A tryptophan on a strand of the target offers a binder a broad aromatic face and a hydrogen-bond donor, in a site it shares with leucines, tyrosines and several arginines. The target is a nuclear transport factor 2 family protein from Xanthomonadaceae, and the binder is a 126-residue nanobody. All structures and binding changes here are computed, and none has been checked by measurement.

The target sequence is: MRTALRSLAFAAALLAVPAAMAQTSDRDAVDRIMQTFLAAYPTADGAAVSQVFHKDGVMIGYSPARGSALLQRTGQELAEGFNGTPAANEDKRKRTYEIVDIAENLAAVRVNLDYPGWRGVDYIVLLKTDGQWQMISKTWTGVLTSNTP

The starting nanobody is: QVQLVESGGGLVQAGGSLRLSCAASGNISDFSIVGWYRQTPGSQRELVATIVLYKRRGAGNTNYVDSVKGRFTISGDNAKNTVYLQMSSLKPEDTAVYYCNLLDYGKAFDGAEEYWGQGTQVTVSS

Predicted structure:
Amino acid sequence: MRTALRSLAFAAALLAVPAAMAQTSDRDAVDRIMQTFLAAYPTADGAAVSQVFHKDGVMIGYSPARGSALLQRTGQELAEGFNGTPAANEDKRKRTYEIVDIAENLAAVRVNLDYPGWRGVDYIVLLKTDGQWQMISKTWTGVLTSNTP
Amino acid sequence: QVQLVESGGGLVQAGGSLRLSCAASGNISDFSIVGWYRQTPGSQRELVATIVLYKRRGAGNTNYVDSVKGRFTISGDNAKNTVYLQMSSLKPEDTAVYYCNLLDYGKAFDGAEEYWGQGTQVTVSS
């Protein structure tokens, strides 16, 4: 009886891994992915994008100021666009992000974009499959700010 | 660095035609949107037409404001990095300075480098 009670208490302690520790691990992983993704911009590092954005994922966006249609790329096409040549004004482009939620194997991240002449937002969705997080979608919009009279 | 050079403006009688050209030089990504805008004194620039350009896939969707539909046609020539605005059935109210605008979206599709031309005058006489 004493040995069985110790075994049950030990097994219960092992099974009682706190949800806060699991979510902290998931939050750290999502943070690392977002840091990897945002760090790809200064050098237009397509390999870094391919590392974190699923090749069959979807990027889709809309710019209402231009009357344009929806602009759509796969994750592979997005990564190919990071071709080693950053934007001419990259040093003036500012990006911040906030993890909006992590629920089971799903995460949502908001990215705020503050560029010369452009203000925008991304909503990014990530999935954890086989214990690994990846970006699967990026939906964006934004407005031109340089034409204000 | 991208530079835009507009040409083809001038004086034309009502009912006439002009073709504007916007030649782009410099390193343009695989994806851009080119637009023609126009402006009369005392007003904001008004969008006229847009075209989506893919270097690898050619020209994509076009869009027009209602006042020019059926009269104006925007087209692209990726080999020359040039966009055209064919203007037909011109009216005196089409008189304006016409500007070419290029948004280069290539890296991320979440913000563009914006370039403007210097503008070309179109004057439609009655």

Numbering runs sequentially along each chain and follows no antibody scheme. Each step mutates the reference, meaning the best design so far. Mutated residues always belong to the binder, and the partners they touch belong to the target. At the start, the binder's CDR3 loop supplies much of the interface, with support from CDR1, CDR2 and the framework.

Step 1 is Tyr105→Gln + Ala112→Ser, both in CDR3. Tyr105 hydrogen-bonds to Ser63 and rests on Leu71 and Trp140, while Ala112 grazes Arg93 and Trp118. The predicted binding call for the pair is a loss. The variant cannot be placed reliably, but a flexible, polar glutamine is plausibly a poor substitute for a ring on this nonpolar surface.

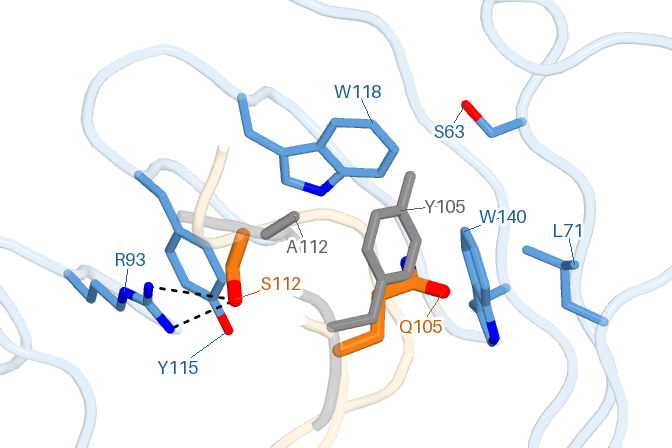
Tyr105→Gln + Ala112→Ser near target Ser63, Leu71, Trp118 and Trp140, with old side chains gray, new ones orange and target residues blue. Each close-up shows one of several predicted models, with close polar atoms joined by dashes; the text counts only contacts that most of the models share.

Step 2 is Tyr115→Leu, at a CDR3 position with no lasting target contact. Compared with the reference, the variant shows essentially no change in predicted affinity and is not kept. Leucine finds no steady partner either, which probably explains the indifference despite some shifted contacts elsewhere.

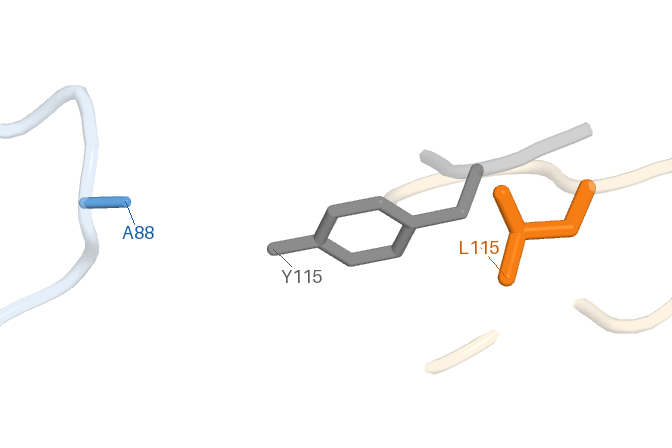
The binder's Tyr115→Leu, shown with target Ala88.

Step 3 is Ile33→Leu + Lys107→Asn. Ile33 in CDR1 leans on Leu71, and Lys107 in CDR3 lies along Thr85 and Pro86, hydrogen-bonding to the Thr85 backbone. Predicted affinity improves, and this becomes the reference. Leu33 makes only glancing contacts and Asn107 sits against Gly81, while the binder's Asp110 gains salt bridges to Arg93 and Arg95. Those bridges may explain the gain, though neither mutation can be credited alone.

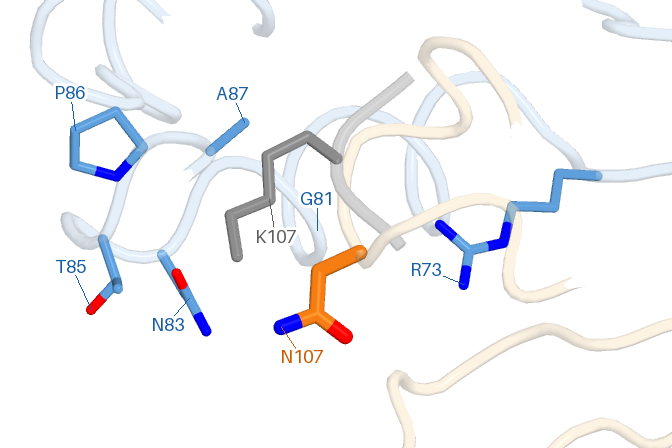
Lys107→Asn beside target Gly81, Thr85 and Pro86.

Step 4 is Val52→Phe + Asp110→Leu. Val52 in CDR2 touches Leu71. Asp110 in CDR3, besides bridging those arginines, contacts Tyr41 and hydrogen-bonds to the target's Tyr115. Modelled binding comes out far weaker than for the reference. No dependable pose emerges, but leucine cannot form salt bridges, and the larger phenylalanine may add crowding.

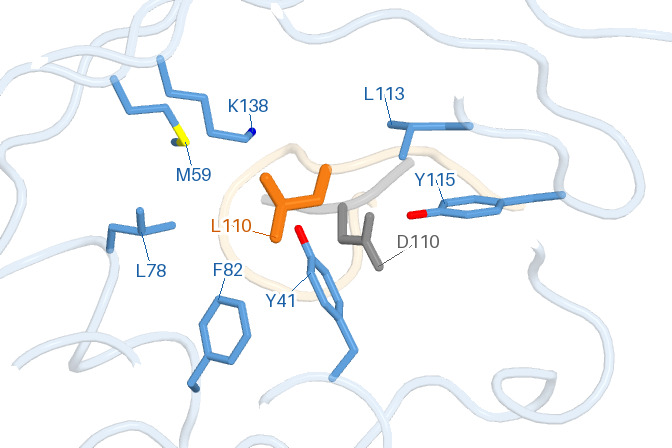
Asp110→Leu among target Tyr41, Leu113, Tyr115 and Lys138.

Step 5 is Asn101→Trp + Asn107→Thr, both in CDR3. Asn101 brushes Arg66, and Asn107 meets Gly81. The computed binding call is a loss. The variant's placement is uncertain, so contacts cannot explain it, although tryptophan may be too bulky for the base of the loop.

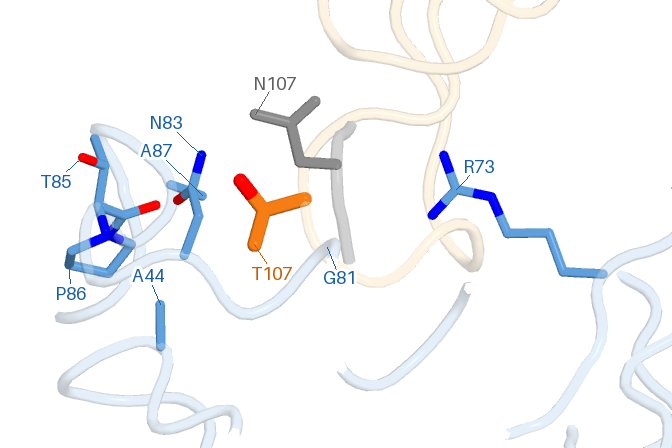
Asn107→Thr laid onto the earlier design's pose, near target Gly81, Asn83 and Thr85.

Step 6 is Arg56→Gly + Asn101→Leu. Arg56 in CDR2 forms a salt bridge with Glu80, and Asn101 lightly touches Arg66. Relative to the reference, the variant shows a loss of predicted affinity. Again there is no trustworthy pose. Glycine gives up the charge pair and may loosen the loop, but this step and the previous one both replace Asn101, which could also matter.

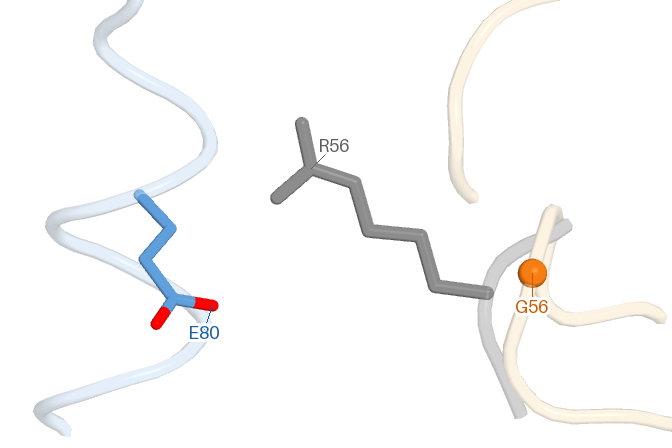
Arg56→Gly laid onto the earlier design's pose, with target Glu80.

Step 7 is Tyr54→Asp in CDR2, where the tyrosine lies against Arg73 and hydrogen-bonds to the Gln72 backbone. Predicted affinity improves greatly, and the mutation is carried forward. Asp54 forms a salt bridge with Arg73, while the binder's Asp30 loses its own. Nearby, the binder's Arg56 settles against Arg73 and Glu77. This mutation stands alone and earns the credit, probably because an acid helps an arginine-rich loop approach a positive target residue.

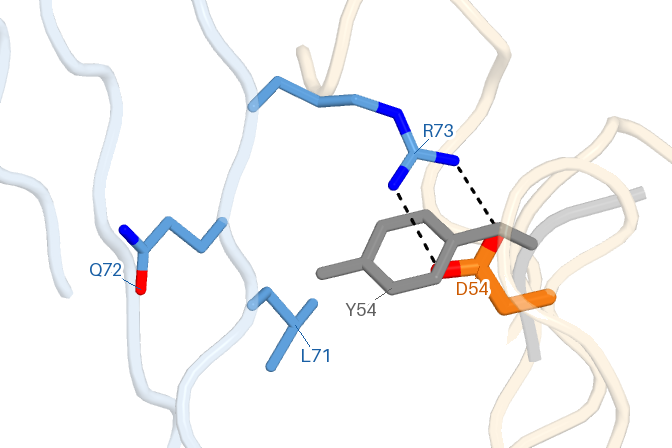
Tyr54→Asp beside target Leu71, Gln72 and Arg73.

Step 8 is Phe31→Tyr + Tyr105→Ile. Phe31 in CDR1 rests on Leu71, and Tyr105 covers Leu71 and Trp140. Binding is predicted to come out weaker than for the reference. Tyr31 keeps Leu71 and adds Arg73, whereas Ile105 hardly reaches either former partner. Together with step 1, this suggests that position 105 needs the reach and flat face of a ring, and that being hydrophobic is not enough.

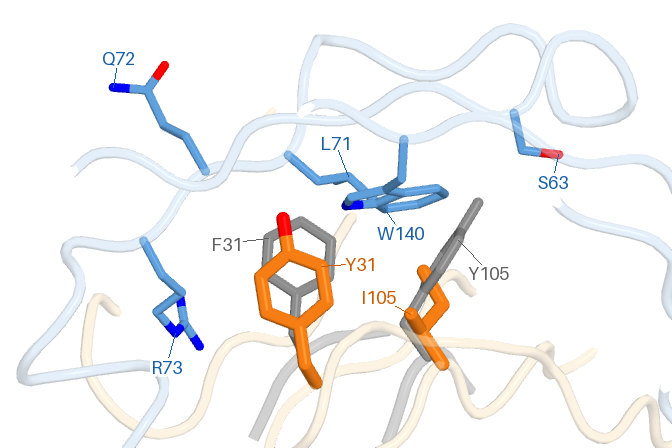
Phe31→Tyr + Tyr105→Ile around target Leu71, Arg73 and Trp140.

Step 9 is Tyr105→Phe + Asp110→Glu, replacing the ring on Leu71 and Trp140 and the acid paired with Arg93 and Arg95. The predicted call is no real change, so the reference stays. Phe105 contacts Ser63 and Trp140. Glu110 bridges to Lys138 instead and hydrogen-bonds to the target's Tyr41 and Tyr115, though it comes near the like-charged Asp122. Preserving a ring and an acid seems sufficient even when their partners shift.

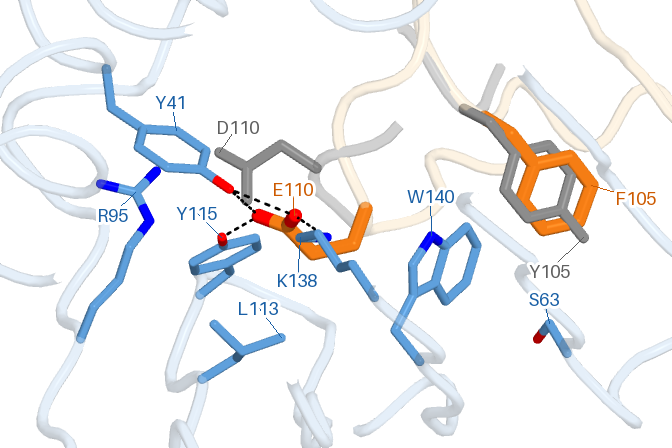
Tyr105→Phe + Asp110→Glu with target Tyr41, Ser63, Tyr115, Lys138 and Trp140.

Step 10 is Arg57→His + Phe109→Tyr. Arg57 in CDR2 bonds to the Gln72 backbone and pairs with Glu77, but sits close to the positive Arg73. Phe109 in CDR3 nestles against Met59, Leu71 and Arg73. Computed affinity improves, giving a new reference. His57 hydrogen-bonds to Glu77, and Tyr109 keeps the old packing while adding Leu78, a hydrogen bond to Arg73 and a backbone hydrogen bond to Trp140. The binder's Asp30 also regains Arg73. Reduced repulsion and the new hydroxyl could both contribute.

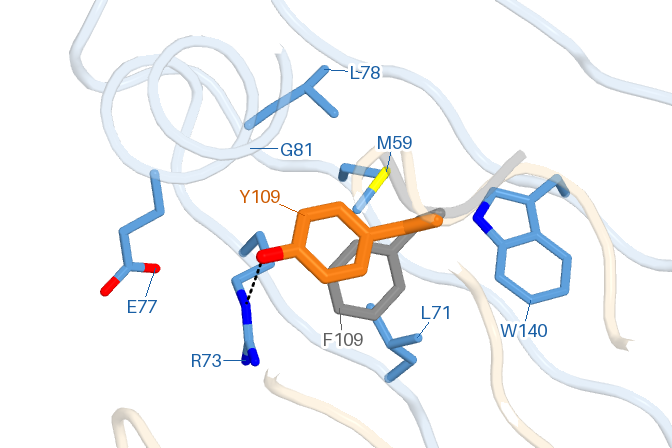
Phe109→Tyr among target Met59, Leu71, Arg73, Leu78 and Trp140.

Step 11 is Phe31→Tyr + Ala112→Val. Phe31 now touches Leu71 and Arg73, and Ala112 touches Trp118. Modelled binding comes out stronger, and both mutations join the reference. Tyr31 retains only Leu71, while Val112 spans Trp118, Trp140 and Leu144. Better filling of that hydrophobic patch is the likelier cause, although valine is not tested alone.

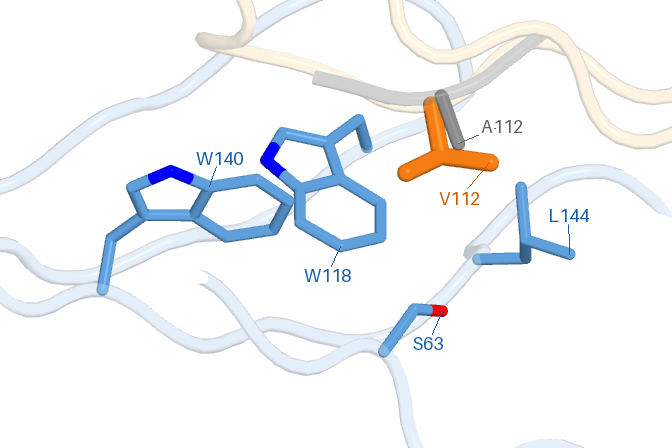
Ala112→Val beside target Trp118, Trp140 and Leu144.

Step 12 is Leu33→His + Asp110→Met. Leu33 lies on loop residues Gly67 and Ser68, and Asp110 still pairs with Arg93 and Arg95. The predicted binding call is a large loss. His33 keeps only Ser68, and Met110 touches Tyr41 but forms no salt bridge. As in step 4, removing the negative charge is the leading suspect.

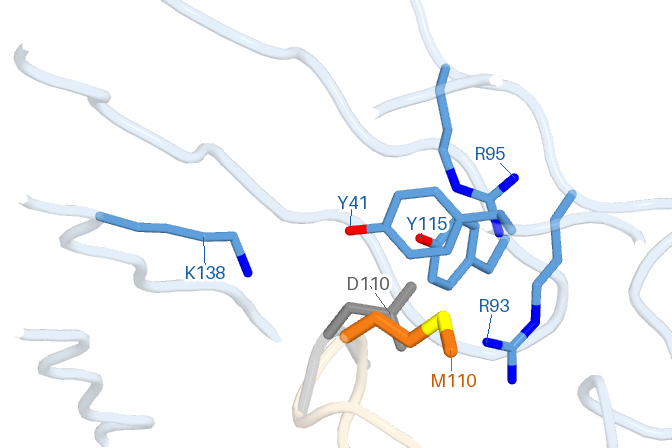
Asp110→Met with target Tyr41, Arg93, Arg95 and Tyr115.

Step 13 is Leu33→Asn + Val52→His. Leu33 contacts Gly67 and Ser68, while Val52 now only skims Gly67 and Ala69. Against the reference, this binder shows a loss of computed affinity. Asn33 hydrogen-bonds to Arg66 and His52 meets Ala69, but framework contacts with Arg66 and Gly67 disappear. The new polar contacts may not repay the lost packing and the cost of shedding water.

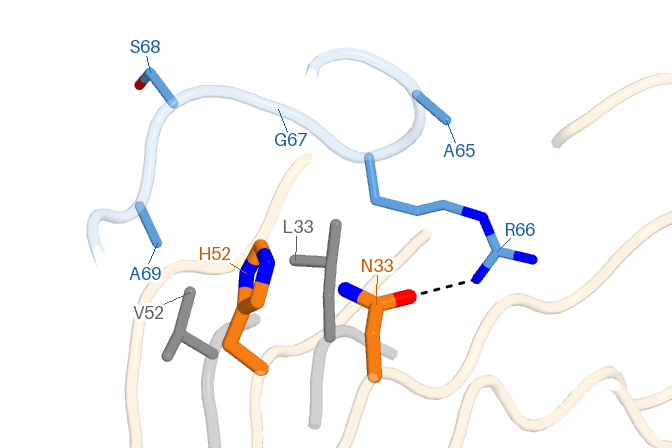
Leu33→Asn + Val52→His along the target loop from Ala65 to Ala69.

Step 14 is Asp30→Trp + Thr50→Ser. Asp30 in CDR1 pairs with Arg73, and Thr50 in CDR2 presses on Gly67. Predicted affinity is sharply diminished. Trp30 lies against Glu80 and Gly81, and Ser50 scarcely reaches Gly67. The lost bridge and thinner packing may both count, though step 7 shows that a design can improve while losing this bridge.

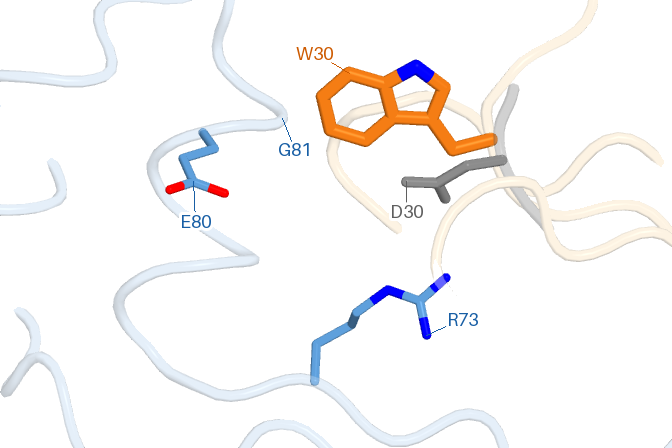
Asp30→Trp near target Arg73, Glu80 and Gly81.

Step 15 is Tyr109→Val + Val112→Trp. Tyr109 engages Met59, Leu71, Arg73, Leu78 and Trp140, while Val112 sits on Trp118, Trp140 and Leu144. Computed binding comes out far weaker than for the reference. Val109 holds only Met59, and Trp112 touches Ser63 and Trp118 but misses Trp140 and Leu144. One side chain is probably too small for its place and the other too large.

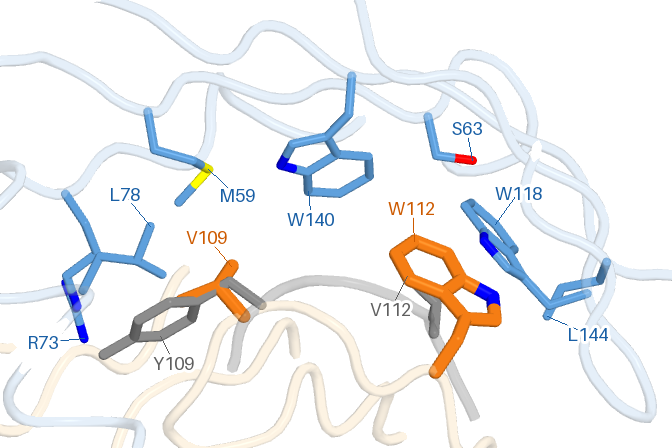
Tyr109→Val + Val112→Trp with target Met59, Arg73, Trp118, Trp140 and Leu144.

Step 16 is Leu103→Thr + Tyr109→Thr. Leu103 in CDR3 grazes Ala65 and Leu144, and Tyr109 has the same broad contacts around Arg73. The predicted call is a large loss. Thr103 just brushes Arg66. Thr109 keeps Met59, Leu71 and the backbone bond to Trp140, but loses Arg73 and Leu78, again suggesting that a short side chain cannot replace this ring.

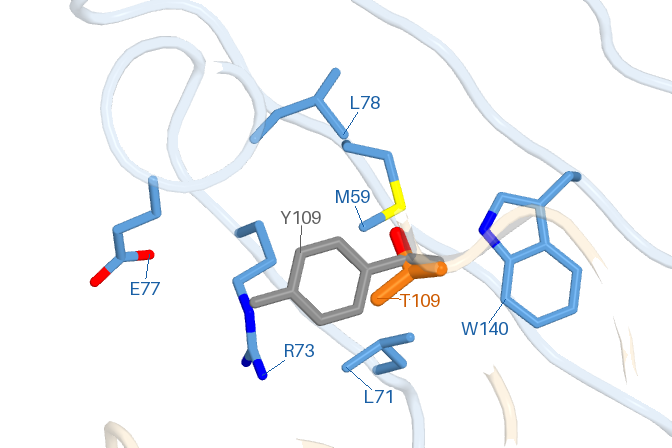
Tyr109→Thr among target Met59, Leu71, Arg73, Leu78 and Trp140.

The best design overall is the reference from step 11, which is predicted to bind far better than the starting nanobody. It carries Phe31→Tyr + Ile33→Leu + Tyr54→Asp + Arg57→His + Lys107→Asn + Phe109→Tyr + Ala112→Val.

Its sequence is: QVQLVESGGGLVQAGGSLRLSCAASGNISDYSLVGWYRQTPGSQRELVATIVLDKRHGAGNTNYVDSVKGRFTISGDNAKNTVYLQMSSLKPEDTAVYYCNLLDYGNAYDGVEEYWGQGTQVTVSS

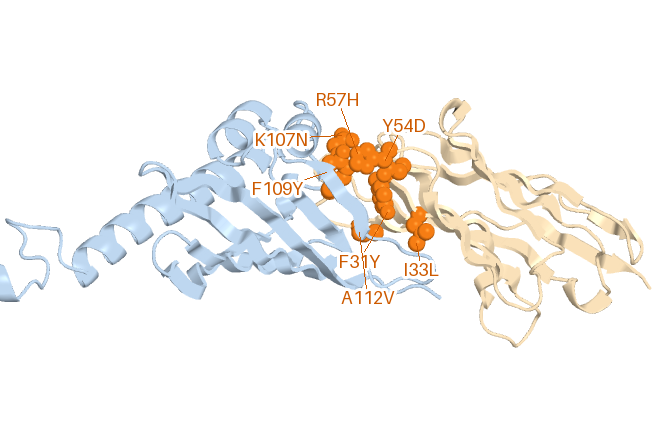
The whole final complex, with the target pale blue, the binder pale orange and side chains that differ from the start as orange spheres.

Against this target, the predictions favor acids facing its positive residues. The clearest case is the binder's Asp54 opposite Arg73, which the binder's Asp30 also engages. Binder position 110 suits either aspartate, reaching Arg93 and Arg95, or glutamate, reaching Lys138. Over the target's Met59, Leu71 and Trp140, the predictions favor aromatic rings at binder positions 105 and 109, with tyrosine at 109 also bonding to Arg73. They also favor a modest hydrophobic side chain such as valine at 112, leucine at 33 against the Gly67 loop, and arginine at 56 opposite Glu80.

Most of these preferences rest on paired mutations and remain inferences. With that caution, the predictions argue against uncharged replacements for the binder's acids, nonaromatic residues at 105 or 109, polar residues at 33, very bulky ones at 112, and large hydrophobic substitutes for Asn101.